Side-chain changes in a minibinder against a DsrE family protein

The target is a DsrE family protein from a Saprospiraceae bacterium.

Target sequence: MNKSCYLLPLVILLYLTTAGYGQDIKHGPGPAIPTEGAVYYGYQPQHTVDTTMHYRVVFDIHAGEQNPDQINLLLNSIARFINLHTRYGVPLDHLHVAGVFHGSAGKDALNDAAYQERFGMPNPNTNLMHELKDAGVELFLCGQTAYSRGLQPSTLNPAVQLGLSAMTILTEYQQKGYALIRF

Starting binder sequence: MHVLSEREKRELLERLRNFDAGEGAQERAAETRKALAALYKSGAIDVAFYRYALQVLWDAEPPNPSDDI

The two are predicted to dock like this:
């Protein structure tokens, strides 16, 4: 009884001194892009987010994954950008976002039938592209990629527009004041 | 019965990486996809290797990166 009494208060004190120190950090998708774009949130950045700012961003989706059953992580970065900023109070209508697929990422712009023909499975990005379009994201496929790889315009996912080239889309958006993100 | 060995898989991937992307490449790629599908259907390769091989072919179809921009 005496040893148990002394050890119990010490263990409780140590627990109490550490329990109130950390932030309640969460990780998850949504809500703006409901099923993807998982981010860490719940921390307070020292550089505060300007919730009145209009963000104009064009993403360079220059690479695909090495396994065709995986979502494109660069495409998912668009969802992460939107989910993170909306969770920190930026209105969705302040987020003006575009992306252009090119190179090895070109397959990820295909509709399910065309993806099935090439990879034996539906496109794992189909739902993500739908959610991004519903959130107002403009997606393009590089026309140079399309024709160099034999992709017909009729085989694109409905959320994707054929552009003249990635160079064209990236240049035009930057000249309209969009920041370039290339991870 | 005719399961590919690890060496045979490496040799197949090397052939895919050296895919001839010149004139007629789209027809050759379609025939290559049919050949890979036949290996999968026969049990010579599993689904994970089948999908990976199709990815390797996709990456090799335009060997000149400047054509992809």
């Amino acid at each position: 009884m005496n040893k148990s009494c002394y050890l119990l208060p010490l263990v409780i004190l140590l627990y109490l001194t550490t329990a109130g120190y950390g932030q309640d950090i969460k990780h998850g998708p949504g809500p703006a892009i409901p099923t993807e774009g998982a981010v860490y949130y719940g921390y307070q950045p020292q550089h505060t987010v300007d919730t009145t700012m209009h963000y104009r961003v064009v993403f360079d989706i220059h690479a695909g994954e090495q396994n065709p059953d995986q979502i494109n992580l660069l495409l998912n970065s668009i969802a992460r950008f939107i989910n993170l900023h909306t969770r920190y109070g930026v209105p969705l209508d302040h987020l003006h976002v575009a992306g252009v697929f090119h190179g090895s990422a070109g397959k990820d712009a295909l509709n399910d039938a065309a993806y099935q023909e090439r990879f034996g499975m539906p496109n794992p990005n189909t739902n993500l592209m739908h959610e991004l379009k519903d959130a107002g994201v403009e997606l393009f496929l590089c026309g140079q990629t399309a024709y160099s790889r034999g992709l017909q315009p009729s085989t694109l996912n409905p959320a994707v527009q054929l552009g003249l080239s990635a160079m064209t889309i990236l240049t035009e958006y930057q000249q309209k004041g969009y920041a370039l993100i290339r991870f | 019965m005719h399961v590919l060995s690890e060496r045979e898989k490496r040799e197949l991937l090397e052939r895919l990486r050296n895919f001839d992307a010149g004139e007629g490449a789209q027809e050759r790629a379609a025939e290559t996809r049919k050949a890979l599908a036949a290996l999968y259907k026969s049990g010579a390769i599993d689904v994970a290797f089948y999908r990976y091989a199709l990815q390797v072919l996709w990456d090799a179809e335009p060997p000149n990166p400047s054509d992809d921009i």

All structures and binding effects here are computed rather than measured, and they may be mistaken.

With the starting binder as the incumbent, what does I69R do at its C-terminus?

Result: Predicted affinity is about the same, so the incumbent stays. Both isoleucine and arginine only graze the target around Cys142, Gln144 and Met167, which probably leaves little to gain or lose.

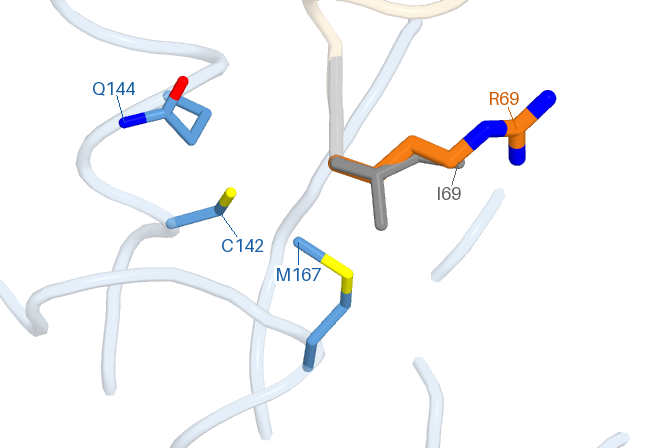
I69R, with the old side chain gray, the new one orange, and target Cys142, Gln144 and Met167 blue. Throughout, dashed lines are the polar contacts of just the one model drawn; the description keeps to bonds found in a majority of the models.

How does R51S, in the binder's third helix, fare?

Result: The predicted effect is negative. Arg51 lies against target Pro68 and Met121, whereas serine reaches only Pro68. The site may need arginine's length, its charge or both.

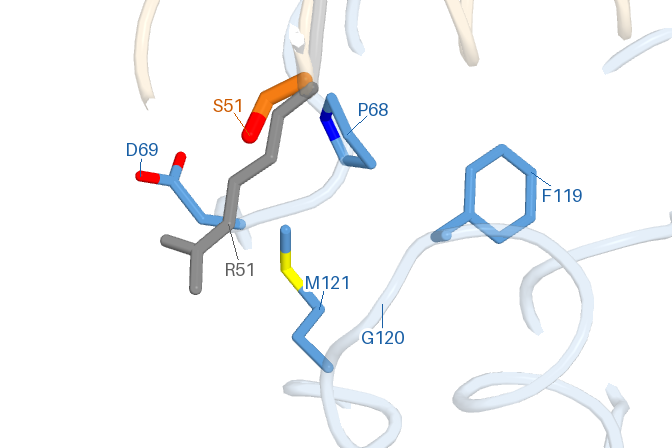
R51S beside target Pro68, Asp69 and Met121.

What if R51Y is combined with P62A, in the loop after that helix?

Result: This mutant has lower predicted affinity. Tyrosine keeps the contacts with target Pro68 and Met121, but alanine hardly reaches target Arg149, where proline rested. Binder Asp59 gains a hydrogen bond to target Ser104, while binder Asp68 loses its backbone bond to target Gly103. Neither change can be blamed alone.

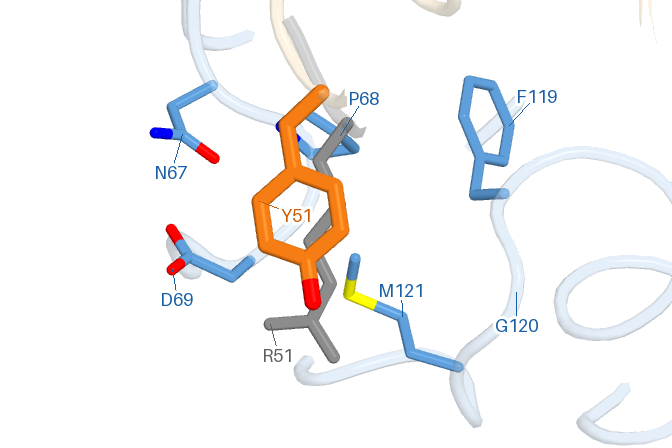
R51Y beside target Pro68, Asp69 and Met121.

What follows from R33K in the second helix?

Result: Predicted affinity is lower. Arg33 forms a salt bridge with target Glu117 and leans on target Arg118. Lysine loses both interactions yet stays near Arg118, so it plausibly suffers the repulsion without the compensation. Binder Gln26 also loses contact with target Gly150.

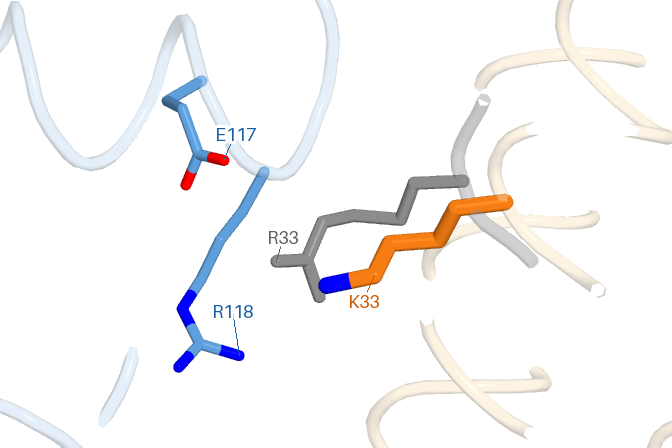
R33K with target Glu117 and Arg118.

How does a charge reversal in the same helix, E31R, turn out?

Result: The predicted effect is neutral, and Glu31 stays. Neither side chain makes lasting contact with the target, which likely explains the tolerance.

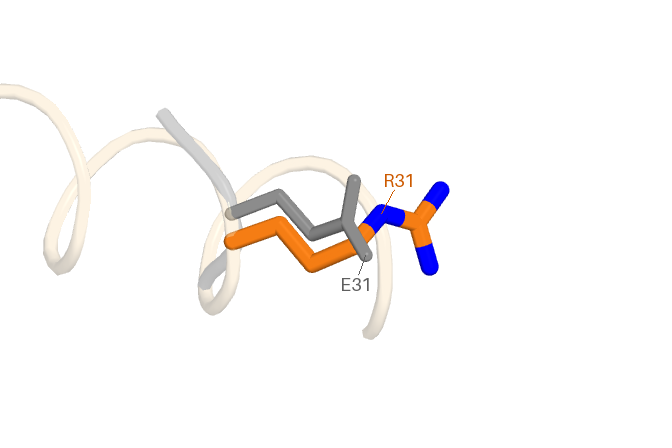
E31R, with no target residue near enough to draw.

What does the loop change P62S do?

Result: Predicted affinity hardly moves, so proline is retained. Serine still rests against target Arg149, suggesting that the ring is dispensable. Binder Trp58 loses contact with target Arg118 at no evident cost.

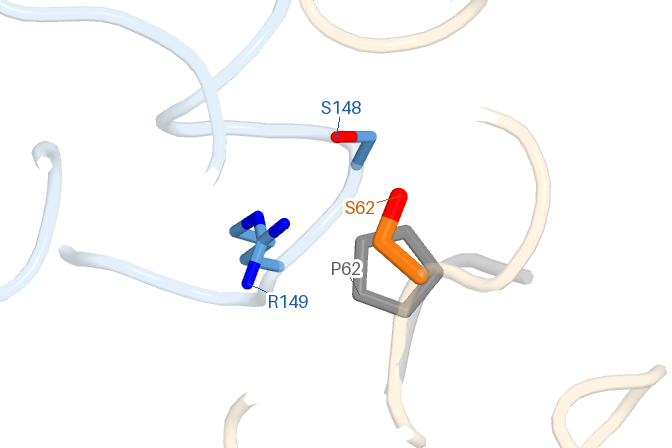
P62S next to target Ser148 and Arg149.

What happens when D59N in the third helix and D68L in the tail remove two negative charges?

Result: Predicted affinity is essentially unchanged, and neither change is kept. Leu68 gives up aspartate's salt bridge to target Arg149 and hydrogen bond to Ser148, but retains the backbone bonds to target Gly103 and Thr145 and packs against Thr145. Asn59 hydrogen-bonds to target Gln66, which aspartate only brushed. Gains and losses may cancel.

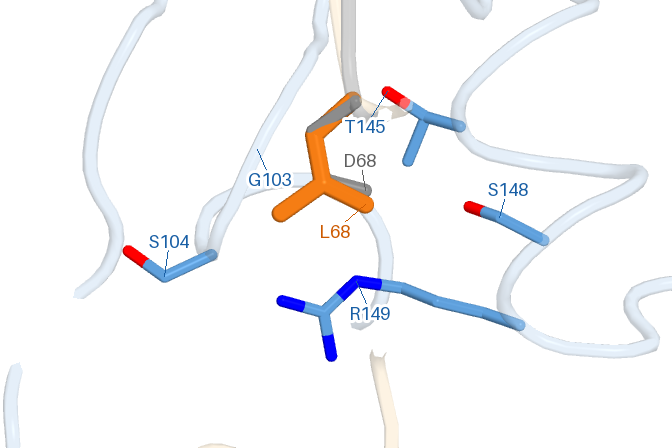
D68L among target Gly103, Thr145, Ser148 and Arg149.

What is the effect of W58Q in the third helix?

Result: The predicted effect is strongly negative. Trp58 nestles among target Gly106, Lys107, Arg118, Phe119, Arg149 and Leu151 and hydrogen-bonds to the backbone of Ser104. The mutant cannot be placed reliably on the target, probably because glutamine cannot replace the broad indole surface.

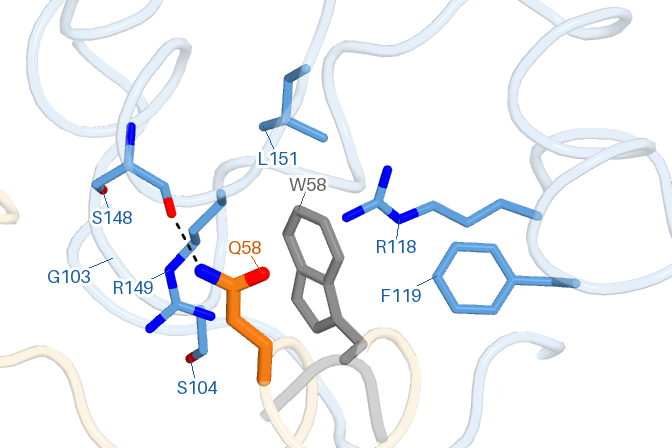
W58Q amid target Ser104, Phe119, Arg149 and Leu151.

How do Q26N in the second helix and Q55D in the third fare together?

Result: Predicted affinity is far lower, and the mutant's binding geometry is uncertain. In the incumbent, Gln26 touches target Gly150, and Gln55 lies against target Gln66, Pro68 and Lys107. Shorter reach or the added charge could be responsible, but the pair cannot separate these causes.

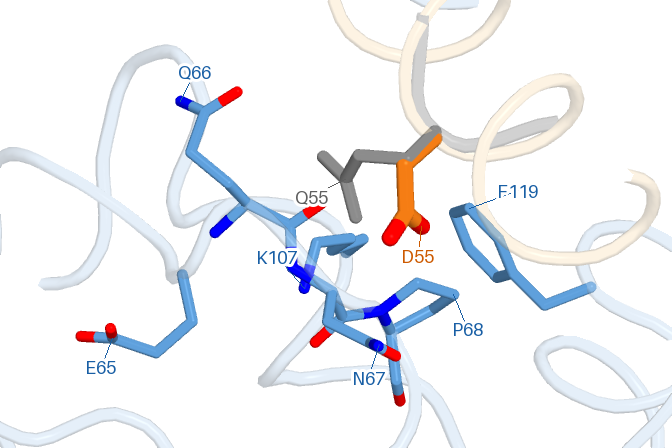
Q55D, overlaid on the earlier design's pose, near target Gln66, Pro68 and Lys107.

What about T32I in the second helix with E61M in the third?

Result: The predicted effect is positive, and this mutant becomes the incumbent. Position 61 trades a salt bridge with target Arg118 for packing against Arg149, whose long side chain offers methionine some nonpolar surface. Position 32 has no stable target contact before or after, though isoleucine might help the binder's own helix. Either change could contribute.

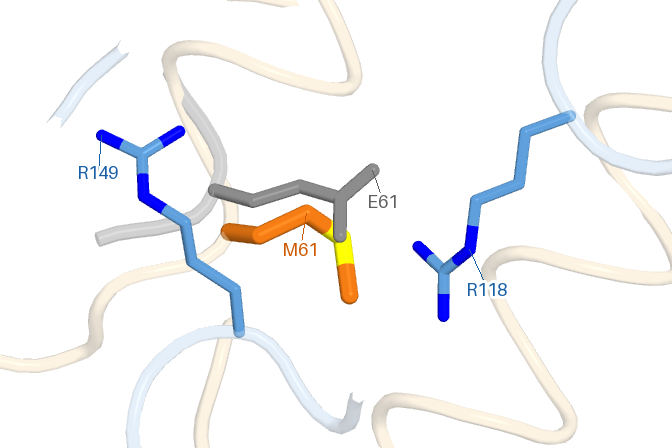
E61M with target Arg118 and Arg149.

How does P62S behave in this new incumbent?

Result: Again the predicted effect is neutral, and Pro62 stays. Serine keeps the contact with target Arg149 and hydrogen-bonds to Ser148, and the binder's tail adds backbone bonds to target His102, Ser148 and Ala166. However, binder Met61 and Asp68 stop packing against Arg149, perhaps offsetting those gains.

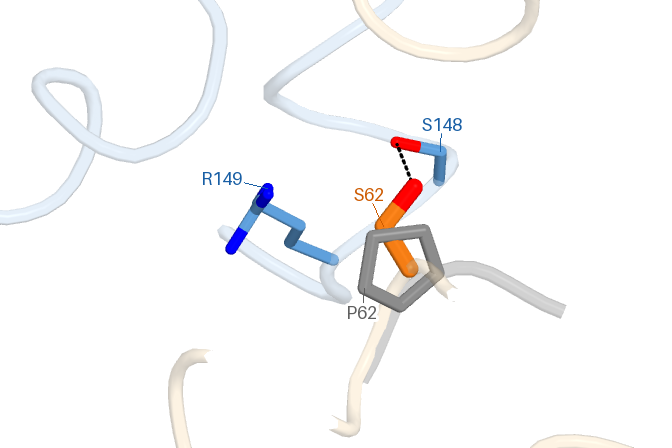
P62S near target Ser148 and Arg149.

What comes of two aromatic changes, A30Y in the second helix and P62W in the loop?

Result: Together they lower predicted affinity. Tyr30, like alanine, only skims target Glu117. Trp62 contacts target Ser148 and Arg149, bonding to the Ser148 backbone, and binder Ile69 reaches target Met167. But binder Trp58 loses its contact with target Gly106 and its backbone bond to Arg149, and binder Met61 leaves Arg149. Bulk at position 62 may unsettle its neighbors, although A30Y cannot be excluded.

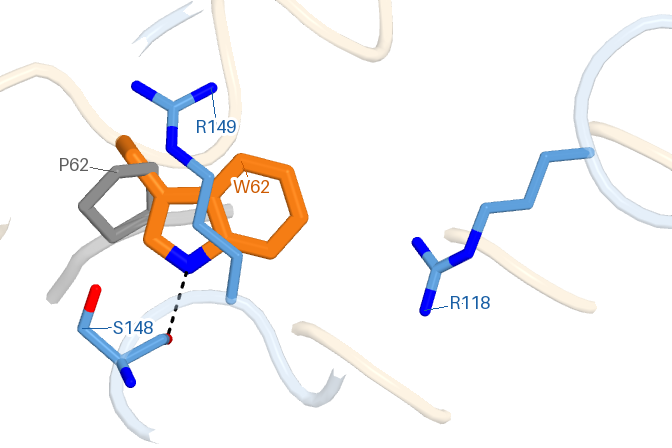
P62W beside target Arg118, Ser148 and Arg149.

How does L54M, in the third helix, compare with the incumbent?

Result: Its predicted affinity is far lower. Both leucine and methionine sit against target Arg118 and Phe119. Binder Arg51 leaves target Pro68 and bonds to the backbone of Gly120, while binder Gln26 bonds to that of target Tyr147. These shifts do not explain so large a loss.

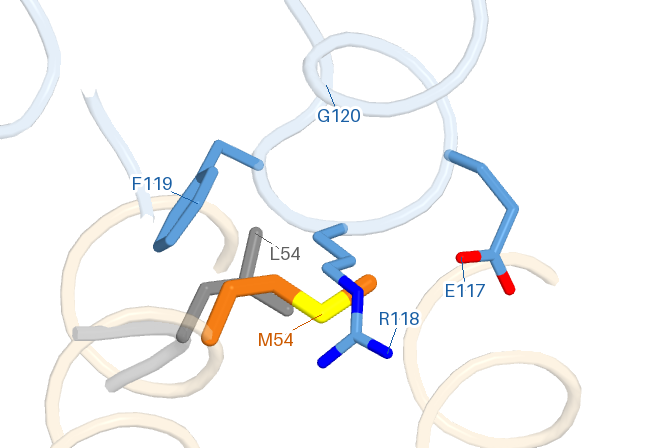
L54M by target Arg118, Phe119 and Gly120.

And what does L54I do?

Result: The predicted effect is negative. Isoleucine keeps target Phe119 but loses Arg118. Since both hydrophobic replacements do worse, leucine's particular shape seems to matter.

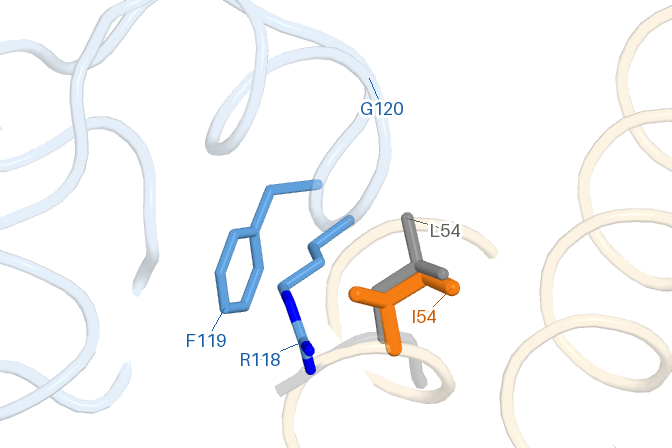
L54I by target Arg118, Phe119 and Gly120.

What happens when Q55N shortens that side chain by one carbon?

Result: Predicted affinity is higher, making this mutant the incumbent. Glutamine simply lay against target Gln66 and Lys107, whereas asparagine hydrogen-bonds to the Gln66 backbone and to Lys107. The shorter amide appears better positioned for these partners. Binder Tyr52 also comes to rest on Gln66, and binder Asp59 gains a salt bridge with target Arg149.

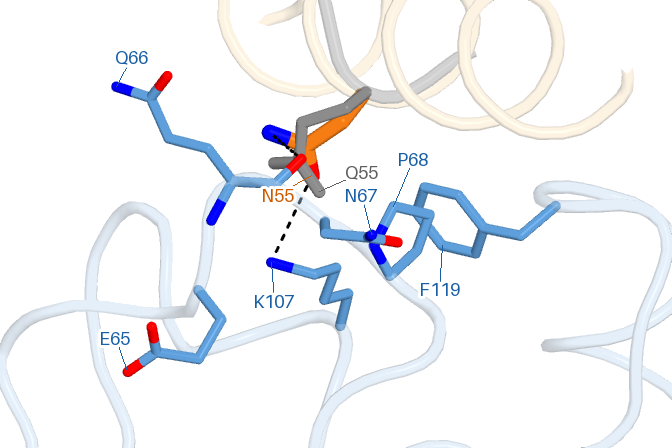
Q55N with target Gln66, Pro68 and Lys107.

How does Q26N fare alongside the reversal N55Q?

Result: The predicted effect is strongly negative. Gln55 loses asparagine's hydrogen bonds, and the new contacts of binder Tyr52 and Asp59 vanish, though binder Asp68 gains packing against target Gly103. Position 26 only grazes target Arg149 and Gly150 with either side chain. The loss seems larger than reversal alone would give, which casts suspicion on Q26N, but that change is never tested alone and its contacts offer little explanation.

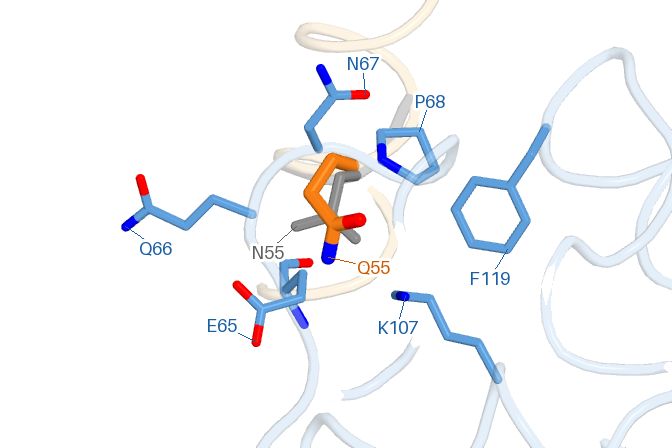
N55Q with target Gln66, Pro68 and Lys107.

The best design carries T32I, Q55N and E61M. Its interface is modelled with confidence, and its predicted affinity is far higher than the starting binder's.

Final binder sequence: MHVLSEREKRELLERLRNFDAGEGAQERAAEIRKALAALYKSGAIDVAFYRYALNVLWDAMPPNPSDDI

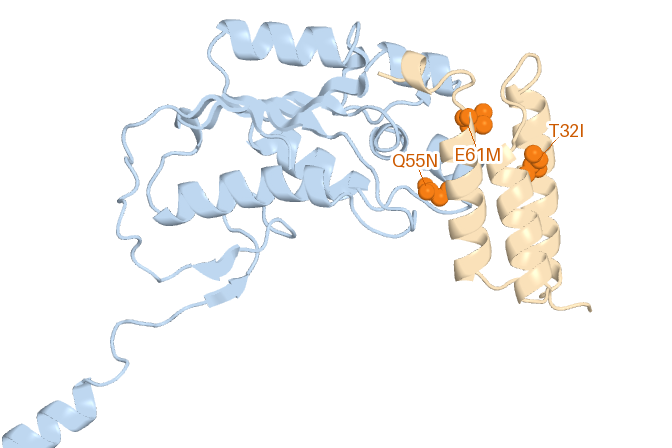
The final complex, with the target pale blue, the binder pale orange and the changed side chains as orange spheres.

The predictions favor a binder built around its third helix: a large aromatic Trp58 among target Lys107, Phe119, Arg149 and Leu151, leucine at 54 against Phe119, and a short, neutral amide at 55 bonding to Gln66 and Lys107. They also favor arginine at binder position 33, paired with target Glu117, and at 51, which in the final complex spans target Pro68 and Met121 and forms a salt bridge with Asp69. Target Arg149 is surrounded by the binder's acidic Asp59 and Asp68 and nonpolar Met61 and Pro62, though Met61 is supported only together with Ile32.

Binder positions 31 and 69 tolerate arginine, and 62 tolerates serine. The predictions disfavor glutamine at 58, methionine or isoleucine at 54, lysine at 33 and serine at 51, as well as R51Y with P62A, A30Y with P62W, and both pairs containing Q26N.